# Mutating a nanobody against elongation factor 1-beta

The target was elongation factor 1-beta from a Thermoprotei archaeon.

Target sequence: MSGGRVLVVVKVYPESPEVSIEDLIERIKSVLPQNISLEKSEIEEIGFGIKILRAYIVMPEEYEGGTSDIENKLLSTEGVSQIEIEYVTRLPS

Starting nanobody, numbered sequentially along the chain: QVQLVESGGGLVQPGGSLRLSCAASGIDFSSSSAGWYRQAPGKQRELVARSPVDGSITYADSVKGRFTISRDNDKSTVYLQMNSLKPEDTAVYYCNIKYPDLSGRRAEYSWGQGTQVTVSS

Modelled complex:
Amino acid sequence: MSGGRVLVVVKVYPESPEVSIEDLIERIKSVLPQNISLEKSEIEEIGFGIKILRAYIVMPEEYEGGTSDIENKLLSTEGVSQIEIEYVTRLPS
Amino acid sequence: QVQLVESGGGLVQPGGSLRLSCAASGIDFSSSSAGWYRQAPGKQRELVARSPVDGSITYADSVKGRFTISRDNDKSTVYLQMNSLKPEDTAVYYCNIKYPDLSGRRAEYSWGQGTQVTVSS
């Protein structure tokens, strides 16, 4: 392995206010490959009771397909309508 | 352009079986979430079964053990095998494909026209 790890912080927007953020967290864990992990989850309230998920995802630096593959997997997750990459940073090894 | 071609609906007696097919074109089917929904008259459309990219299949409680969703990525086709059909399964069944838009930031959805399934003695 290269030894490099990357943190990807992404906002995940639910399809509607009725979508449970807790359900999204579990679904995202199911959609990620075993070498990629959801390390942290935050709920962000963006006004008027609307909630989004900020997901902290750790992946190998040399993961095939890069962040684009993860983005597609997240968008294919039931209940997800949109994502927004906030930042990507290399983690200390 | 995304196109969905559904087939396999019809009239069947209680206890019978049907297999629905939905062939997709114009997308990368292997990277798409596919599913079946149904809508009975006067009711809201409800999820029946969904086959997401990761293979983590979901079924509505009312069809568990009787229906099986499957996909053939080489043929870009999702199937719904419906066994032990009941009158309560009577509905229009819709294929749905969820896939990333051109930006890769938003989900897009395509629906089939629907196929009627009628379970009547």

All structures and binding outcomes described here were predicted by computation, and none was measured in an experiment.

1. The first mutation was G104A, in CDR3 of the starting nanobody, which could not be placed reliably on the target. Predicted binding was greatly improved, and this mutant became the template, the design on which further mutations were made. A104 had no consistent contact with the target, so contacts did not explain the gain. Alanine allows fewer backbone conformations than glycine and may have steadied the loop.

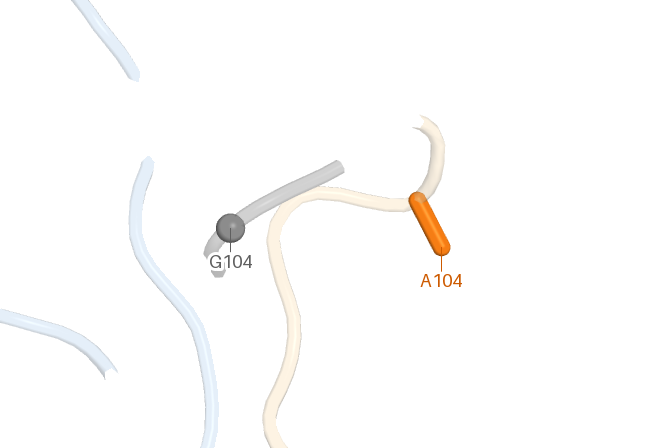
G104A, with the old binder laid onto the new pose and no target residue near enough to draw; close-ups show old side chains in gray, new ones in orange and target residues in blue. Each close-up shows one of several predicted models, with close polar atoms joined by dashes; the discussion ignores those that don't recur across predictions.

2. S31F in CDR1 was combined with K98R in CDR3. S31 had made a backbone hydrogen bond to target S76, while K98 had formed a salt bridge with target E15 and hydrogen bonds to the target backbone at T77 and V80. The pair improved predicted binding and was carried forward. F31 lay against target N72, K73 and S76, and R98 kept the lysine's interactions while also bonding to the backbone of target L75. Binder P100 and L102 gained contacts with target S76 and S68, respectively. Both the broad ring and arginine's additional hydrogen-bond donors may have helped.

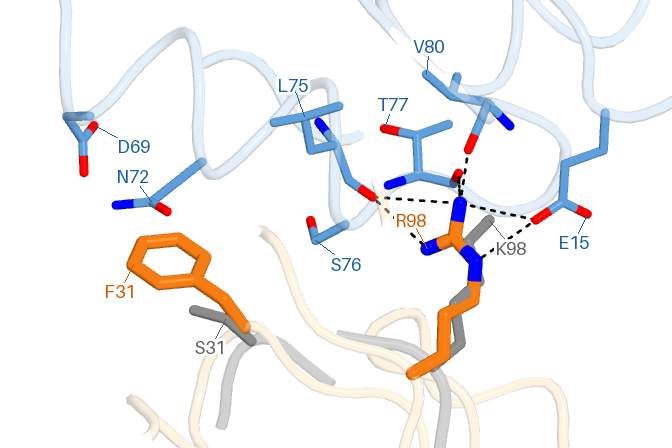
S31F and K98R, with target E15, D69, N72, L75, S76, T77 and V80.

3. F31I replaced the CDR1 ring that rested on target N72, K73 and S76. Predicted binding was reduced. I31 reached only N72, and binder P100 and R105 lost their contacts with target N72 and I85, respectively. The shorter, branched side chain probably covered too little of the target helix.

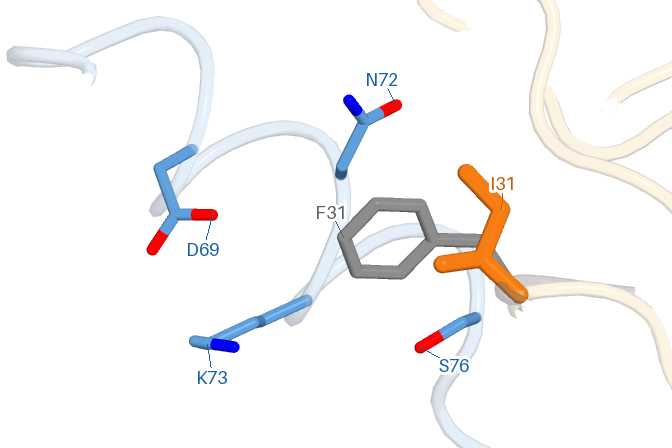
F31I, with target D69, N72, K73 and S76.

4. R105Y changed a CDR3 arginine that formed a salt bridge with target E71, paired its backbone with that of target I83, and lay against I83 and I85. The result was greatly reduced predicted binding. No reliable complex was obtained, perhaps because a rigid, neutral ring could not replace a flexible positive partner for E71.

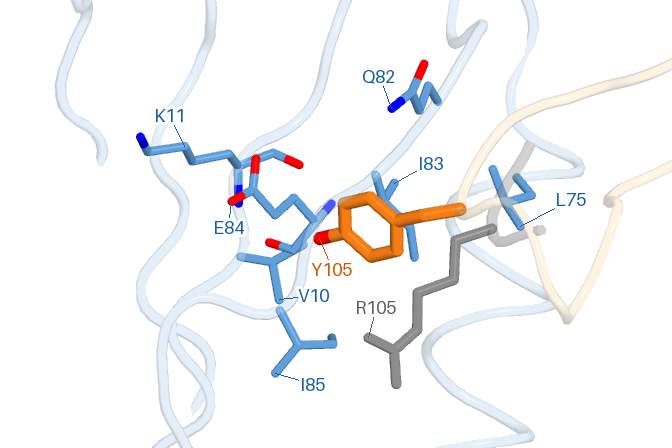
R105Y laid onto the template's pose, with target L75, Q82, I83, E84 and I85 among the residues shown.

5. The next mutant carried S33T in CDR1 with P100S and L102R in CDR3. S33 had hydrogen-bonded to target E78, P100 had touched target N72, L75 and S76, and L102 had touched target S68, E71 and N72. Predicted binding was sharply reduced. T33 kept the bond and also pressed against E78, but S100 retained only L75, and R102 only N72, to which it hydrogen-bonded. Poorer coverage of the helix was a likely cause.

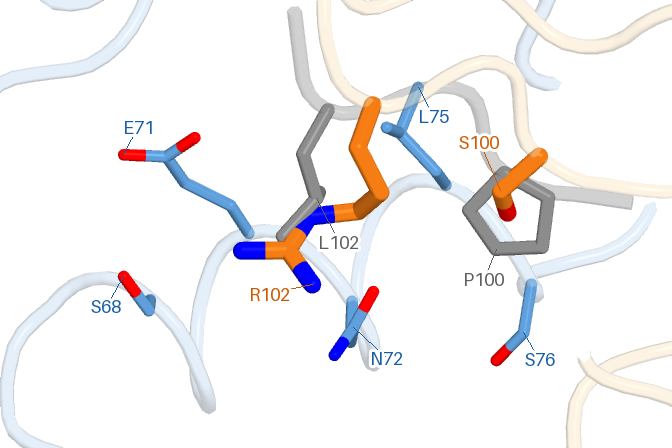
P100S and L102R, with target S68, E71, N72, L75 and S76.

6. D101N and R105K were made together in CDR3, where D101 had grazed target L75 and R105 had engaged target E71, I83 and I85. These mutations strongly reduced predicted binding. N101 still grazed L75, and K105 kept the salt bridge and backbone bond but lay against E71 and I83 without contacting I85. Such modest differences did not explain the size of the loss.

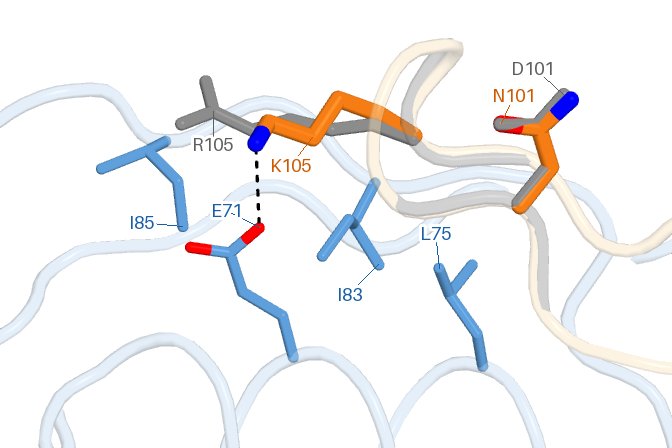
D101N and R105K, with target E71, L75, I83 and I85.

7. R105K was then made alone, exchanging the partner of target E71, I83 and I85 for another positive residue. Predicted binding was reduced. K105 again preserved the salt bridge and backbone bond, so the missing I85 contact may have mattered in this template. The larger loss in mutant 6 suggested that D101N had carried a cost of its own.

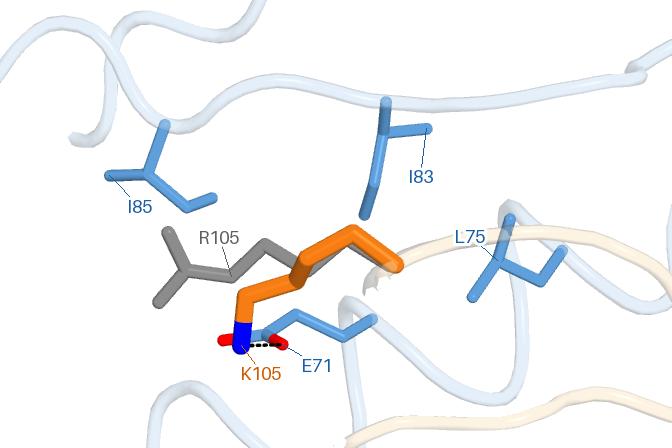
R105K, with target E71, L75, I83 and I85.

8. F31K, P52T and L102I altered CDR1, CDR2 and CDR3, respectively. F31 and L102 had covered the target helix between S68 and S76, and P52 had rested on target E78. This mutant showed reduced predicted binding. T52 still met E78, but K31 touched only target N72, and I102 lost S68. Binder R98 gained contact with E78, whereas binder P100 withdrew from N72 and S76. Looser helix packing was again a plausible reason, though no single mutation could be blamed.

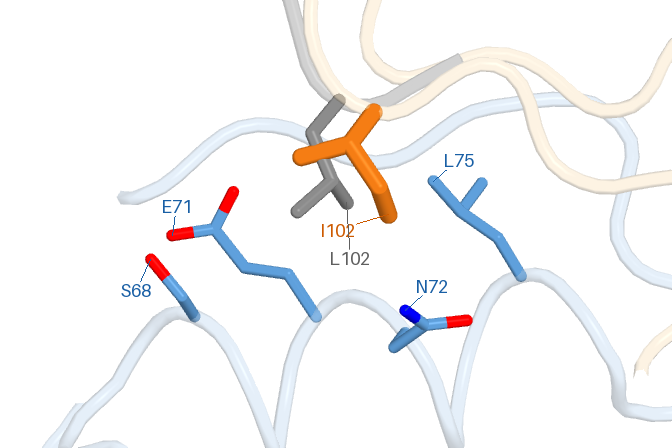
L102I, with target S68, E71, N72 and L75.

9. V53A in CDR2 was paired with R105K. V53 had only brushed target S76, while R105 had held target E71, I83 and I85. Predicted binding was greatly reduced, and the nanobody shifted on the target. A53 now made backbone hydrogen bonds with target R5 and P92, and K105 lay against target Y87. Binder P52, P100 and L102 lost contacts with target E78, N72 and S68, respectively. Since R105K alone had caused no such shift, valine may have helped to hold the original arrangement.

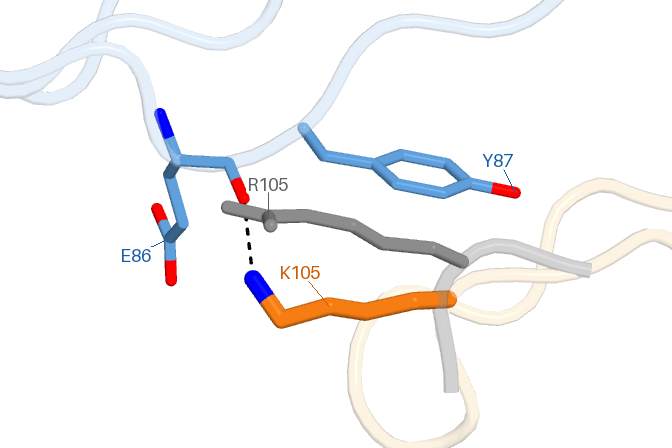
R105K, with target E86 and Y87 and the old binder laid onto the new pose.

10. F31N was joined by P100I and R106L in CDR3. F31 and P100 had both touched target N72 and S76, and R106 had leaned on target Q82. Together they severely reduced predicted binding. The mutant had no dependable placement, so its contacts could not be read, but changing neighbouring helix partners at once may have removed too much support.

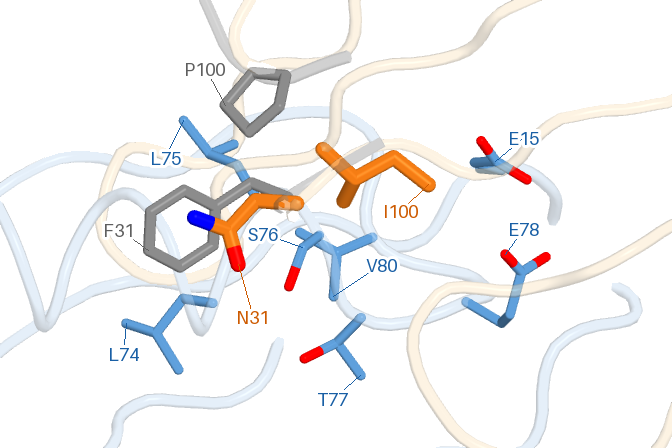
F31N and P100I laid onto the template's pose, with target E15, L74 to E78, and V80.

11. R98K restored the original lysine where arginine had paired with target E15 and bonded to the target backbone at L75, T77 and V80. The reversion reduced predicted binding. K98 kept all of these interactions except the bond to L75. This isolated a benefit of arginine, whose branched guanidinium group could probably span more backbone carbonyls than lysine's amino group.

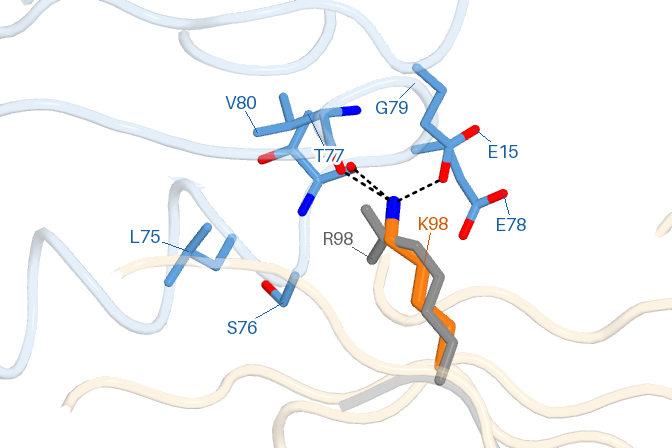
R98K, with target E15 and L75 to V80.

12. P100V and L102F changed the CDR3 residues that together covered target S68, E71, N72, L75 and S76. Predicted binding was greatly reduced, and no trustworthy complex emerged. Both replacements were hydrophobic, which suggested that side-chain shape, or proline's restraint on the backbone, mattered beyond hydrophobicity.

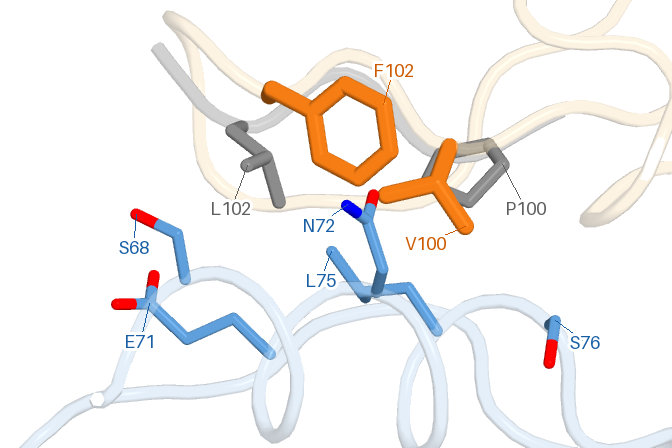
P100V and L102F laid onto the template's pose, with target S68, E71, N72, L75 and S76.

13. R50S in CDR2 accompanied P100D and L102F. R50 had formed a salt bridge with target E78, and the other two residues had lain along the target helix. Here too, predicted binding was strongly reduced, with no reliable placement. Removing a positive charge and adding a negative one probably suited this acidic surface poorly, although the mutations' effects were not separated.

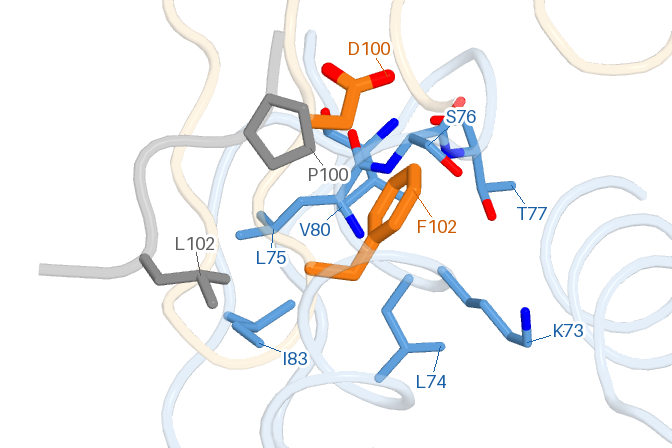
P100D and L102F laid onto the template's pose, with target K73 to T77, V80 and I83.

14. I57T in CDR2 was combined with R105Y. I57 had made no lasting target contact, whereas R105 had engaged target E71, I83 and I85. Predicted binding was sharply reduced. The complex could not be modelled with confidence, as with R105Y alone, so the tyrosine was probably sufficient to explain the loss.

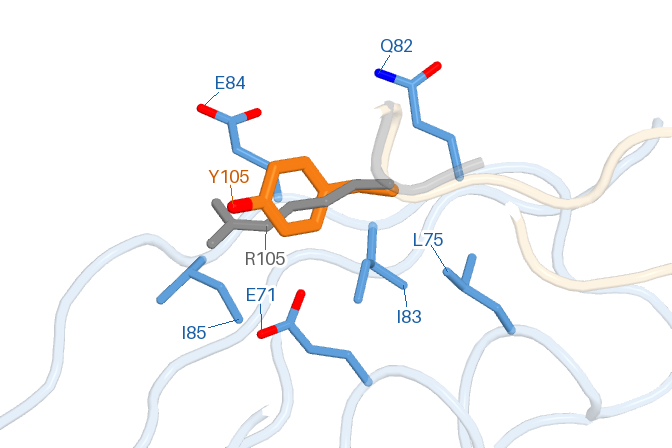
R105Y laid onto the template's pose, with target E71, L75 and Q82 to I85.

15. P52V in CDR2 was made with A104R and R105K in CDR3. P52 had rested on target E78, A104 had lacked a consistent partner, and R105 had engaged target E71, I83 and I85. Predicted binding was improved, and the mutant became the new template. V52 still met E78, R104 found no steady partner, and K105 kept the salt bridge and backbone bond without touching I85. Binder V53 now settled against target S76, while binder R98 gained a bond to the S76 backbone and contact with E78. Because R105K alone had been unfavorable, the gain probably depended on V52, R104 or both, perhaps through better seating of the loops.

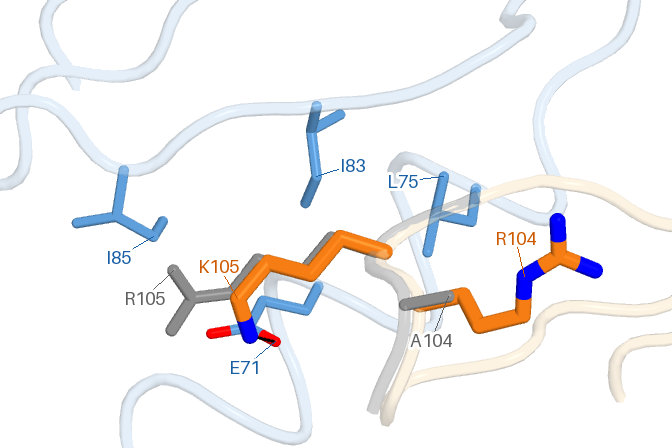
A104R and R105K, with target E71, L75, I83 and I85.

16. R98Q replaced the arginine that paired with target E15, lay against target E78 and bonded to the target backbone at L75, S76, T77 and V80. This single mutation greatly reduced predicted binding and left no credible placement. Glutamine can donate hydrogen bonds, but it is shorter and uncharged and presumably could not sustain this network.

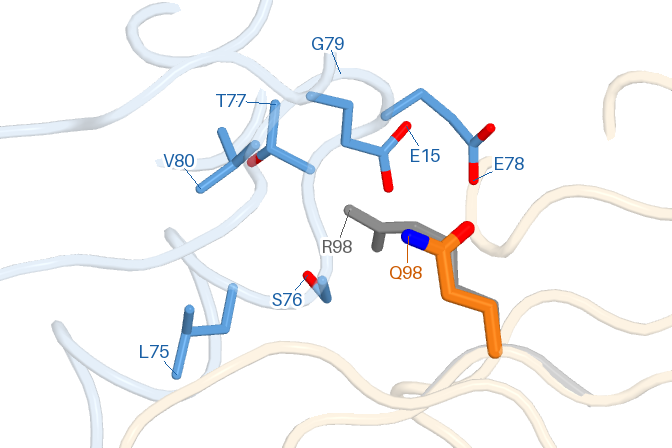
R98Q laid onto the template's pose, with target E15 and L75 to V80.

17. F31I, V52Y and L102Y came next. F31 had covered target N72, K73 and S76, V52 had touched target E78, and L102 had touched target S68, E71 and N72. Predicted binding was severely reduced. I31 kept only N72, and Y102 lost that residue. Y52 still touched E78, but binder S33 and R50 lost their bonds to it, and binder V53 left S76. The bulky Y52 may have crowded the partners of E78, adding to the cost already seen for F31I.

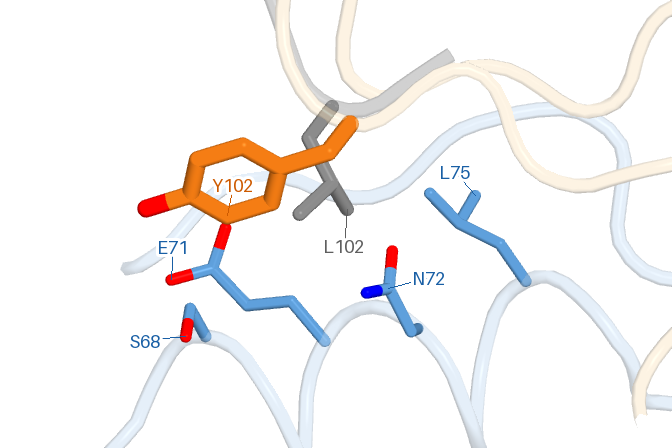
L102Y, with target S68, E71, N72 and L75.

18. F31R was paired with Y109L in CDR3. F31 had covered target N72, K73 and S76, and Y109 had hydrogen-bonded to target E15. The outcome was greatly reduced predicted binding. R31 touched N72 and gained a salt bridge with target D69 and a backbone bond to S76, but sat near the positive K73. L109 made no stable contact, and binder P100 lost N72 and S76. Repulsion, looser packing and the missing E15 bond probably outweighed the new interactions.

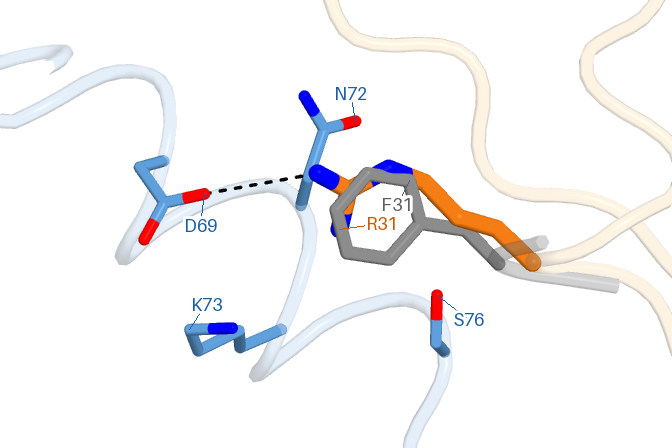
F31R, with target D69, N72, K73 and S76.

19. V52P and K105R restored earlier residues while leaving binder R104 in place. V52 had touched target E78, and K105 had engaged target E71 and I83. Predicted binding was reduced. P52 met E78 and R105 regained target I85, but the contacts that binder V53 and R98 had acquired in mutant 15 disappeared. R104 alone thus did not account for that mutant's full gain. V52 was a likely contributor, although it was never changed alone.

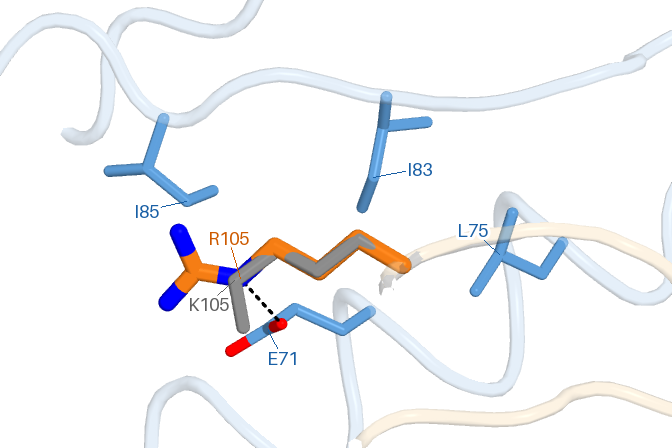
K105R, with target E71, L75, I83 and I85.

The best design was mutant 15, which carried S31F, P52V, K98R, G104R and R105K relative to the start. Its predicted binding was greatly improved over that of the starting nanobody, and its interface was modelled with confidence.

Final sequence: QVQLVESGGGLVQPGGSLRLSCAASGIDFSFSSAGWYRQAPGKQRELVARSVVDGSITYADSVKGRFTISRDNDKSTVYLQMNSLKPEDTAVYYCNIRYPDLSRKRAEYSWGQGTQVTVSS

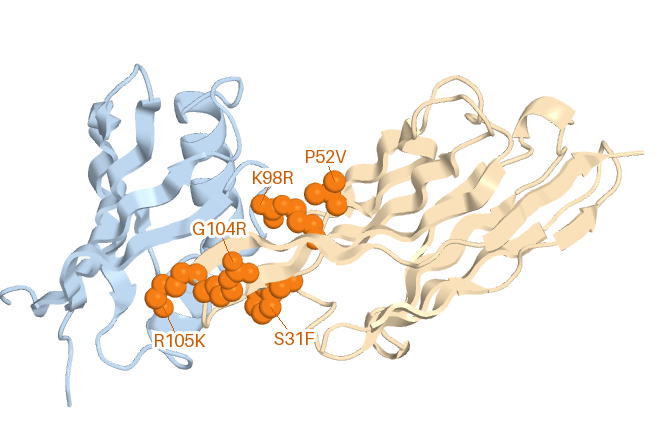
The whole final complex, with the target in pale blue, the binder in pale orange and the side chains that differ from the start as orange spheres.

The predictions favored a binder that supplied positive and polar partners for the target's acidic residues. Arginine at binder position 98 was central, linking target E15 to the target backbone at L75, S76, T77 and V80. Binder Y109 also bonded to E15, while binder S33, R50 and V52 surrounded target E78. Position 105 called for a flexible positive side chain facing target E71, with the choice of lysine or arginine apparently depending on the accompanying mutations. Along the target strand, the backbones of binder K105 and A107 paired with target I83 and S81, and binder R106 rested on target Q82.

On the target helix, the predictions favored closely fitting nonpolar binder residues: phenylalanine at 31, proline at 100 and leucine at 102, supported by valine at 53. Alanine was preferred to glycine at 104 despite making no steady contact, and arginine was accommodated there. They disfavored lysine or glutamine at 98, tyrosine at 105 and isoleucine at 31, as well as every tested combination that replaced F31, P100 or L102.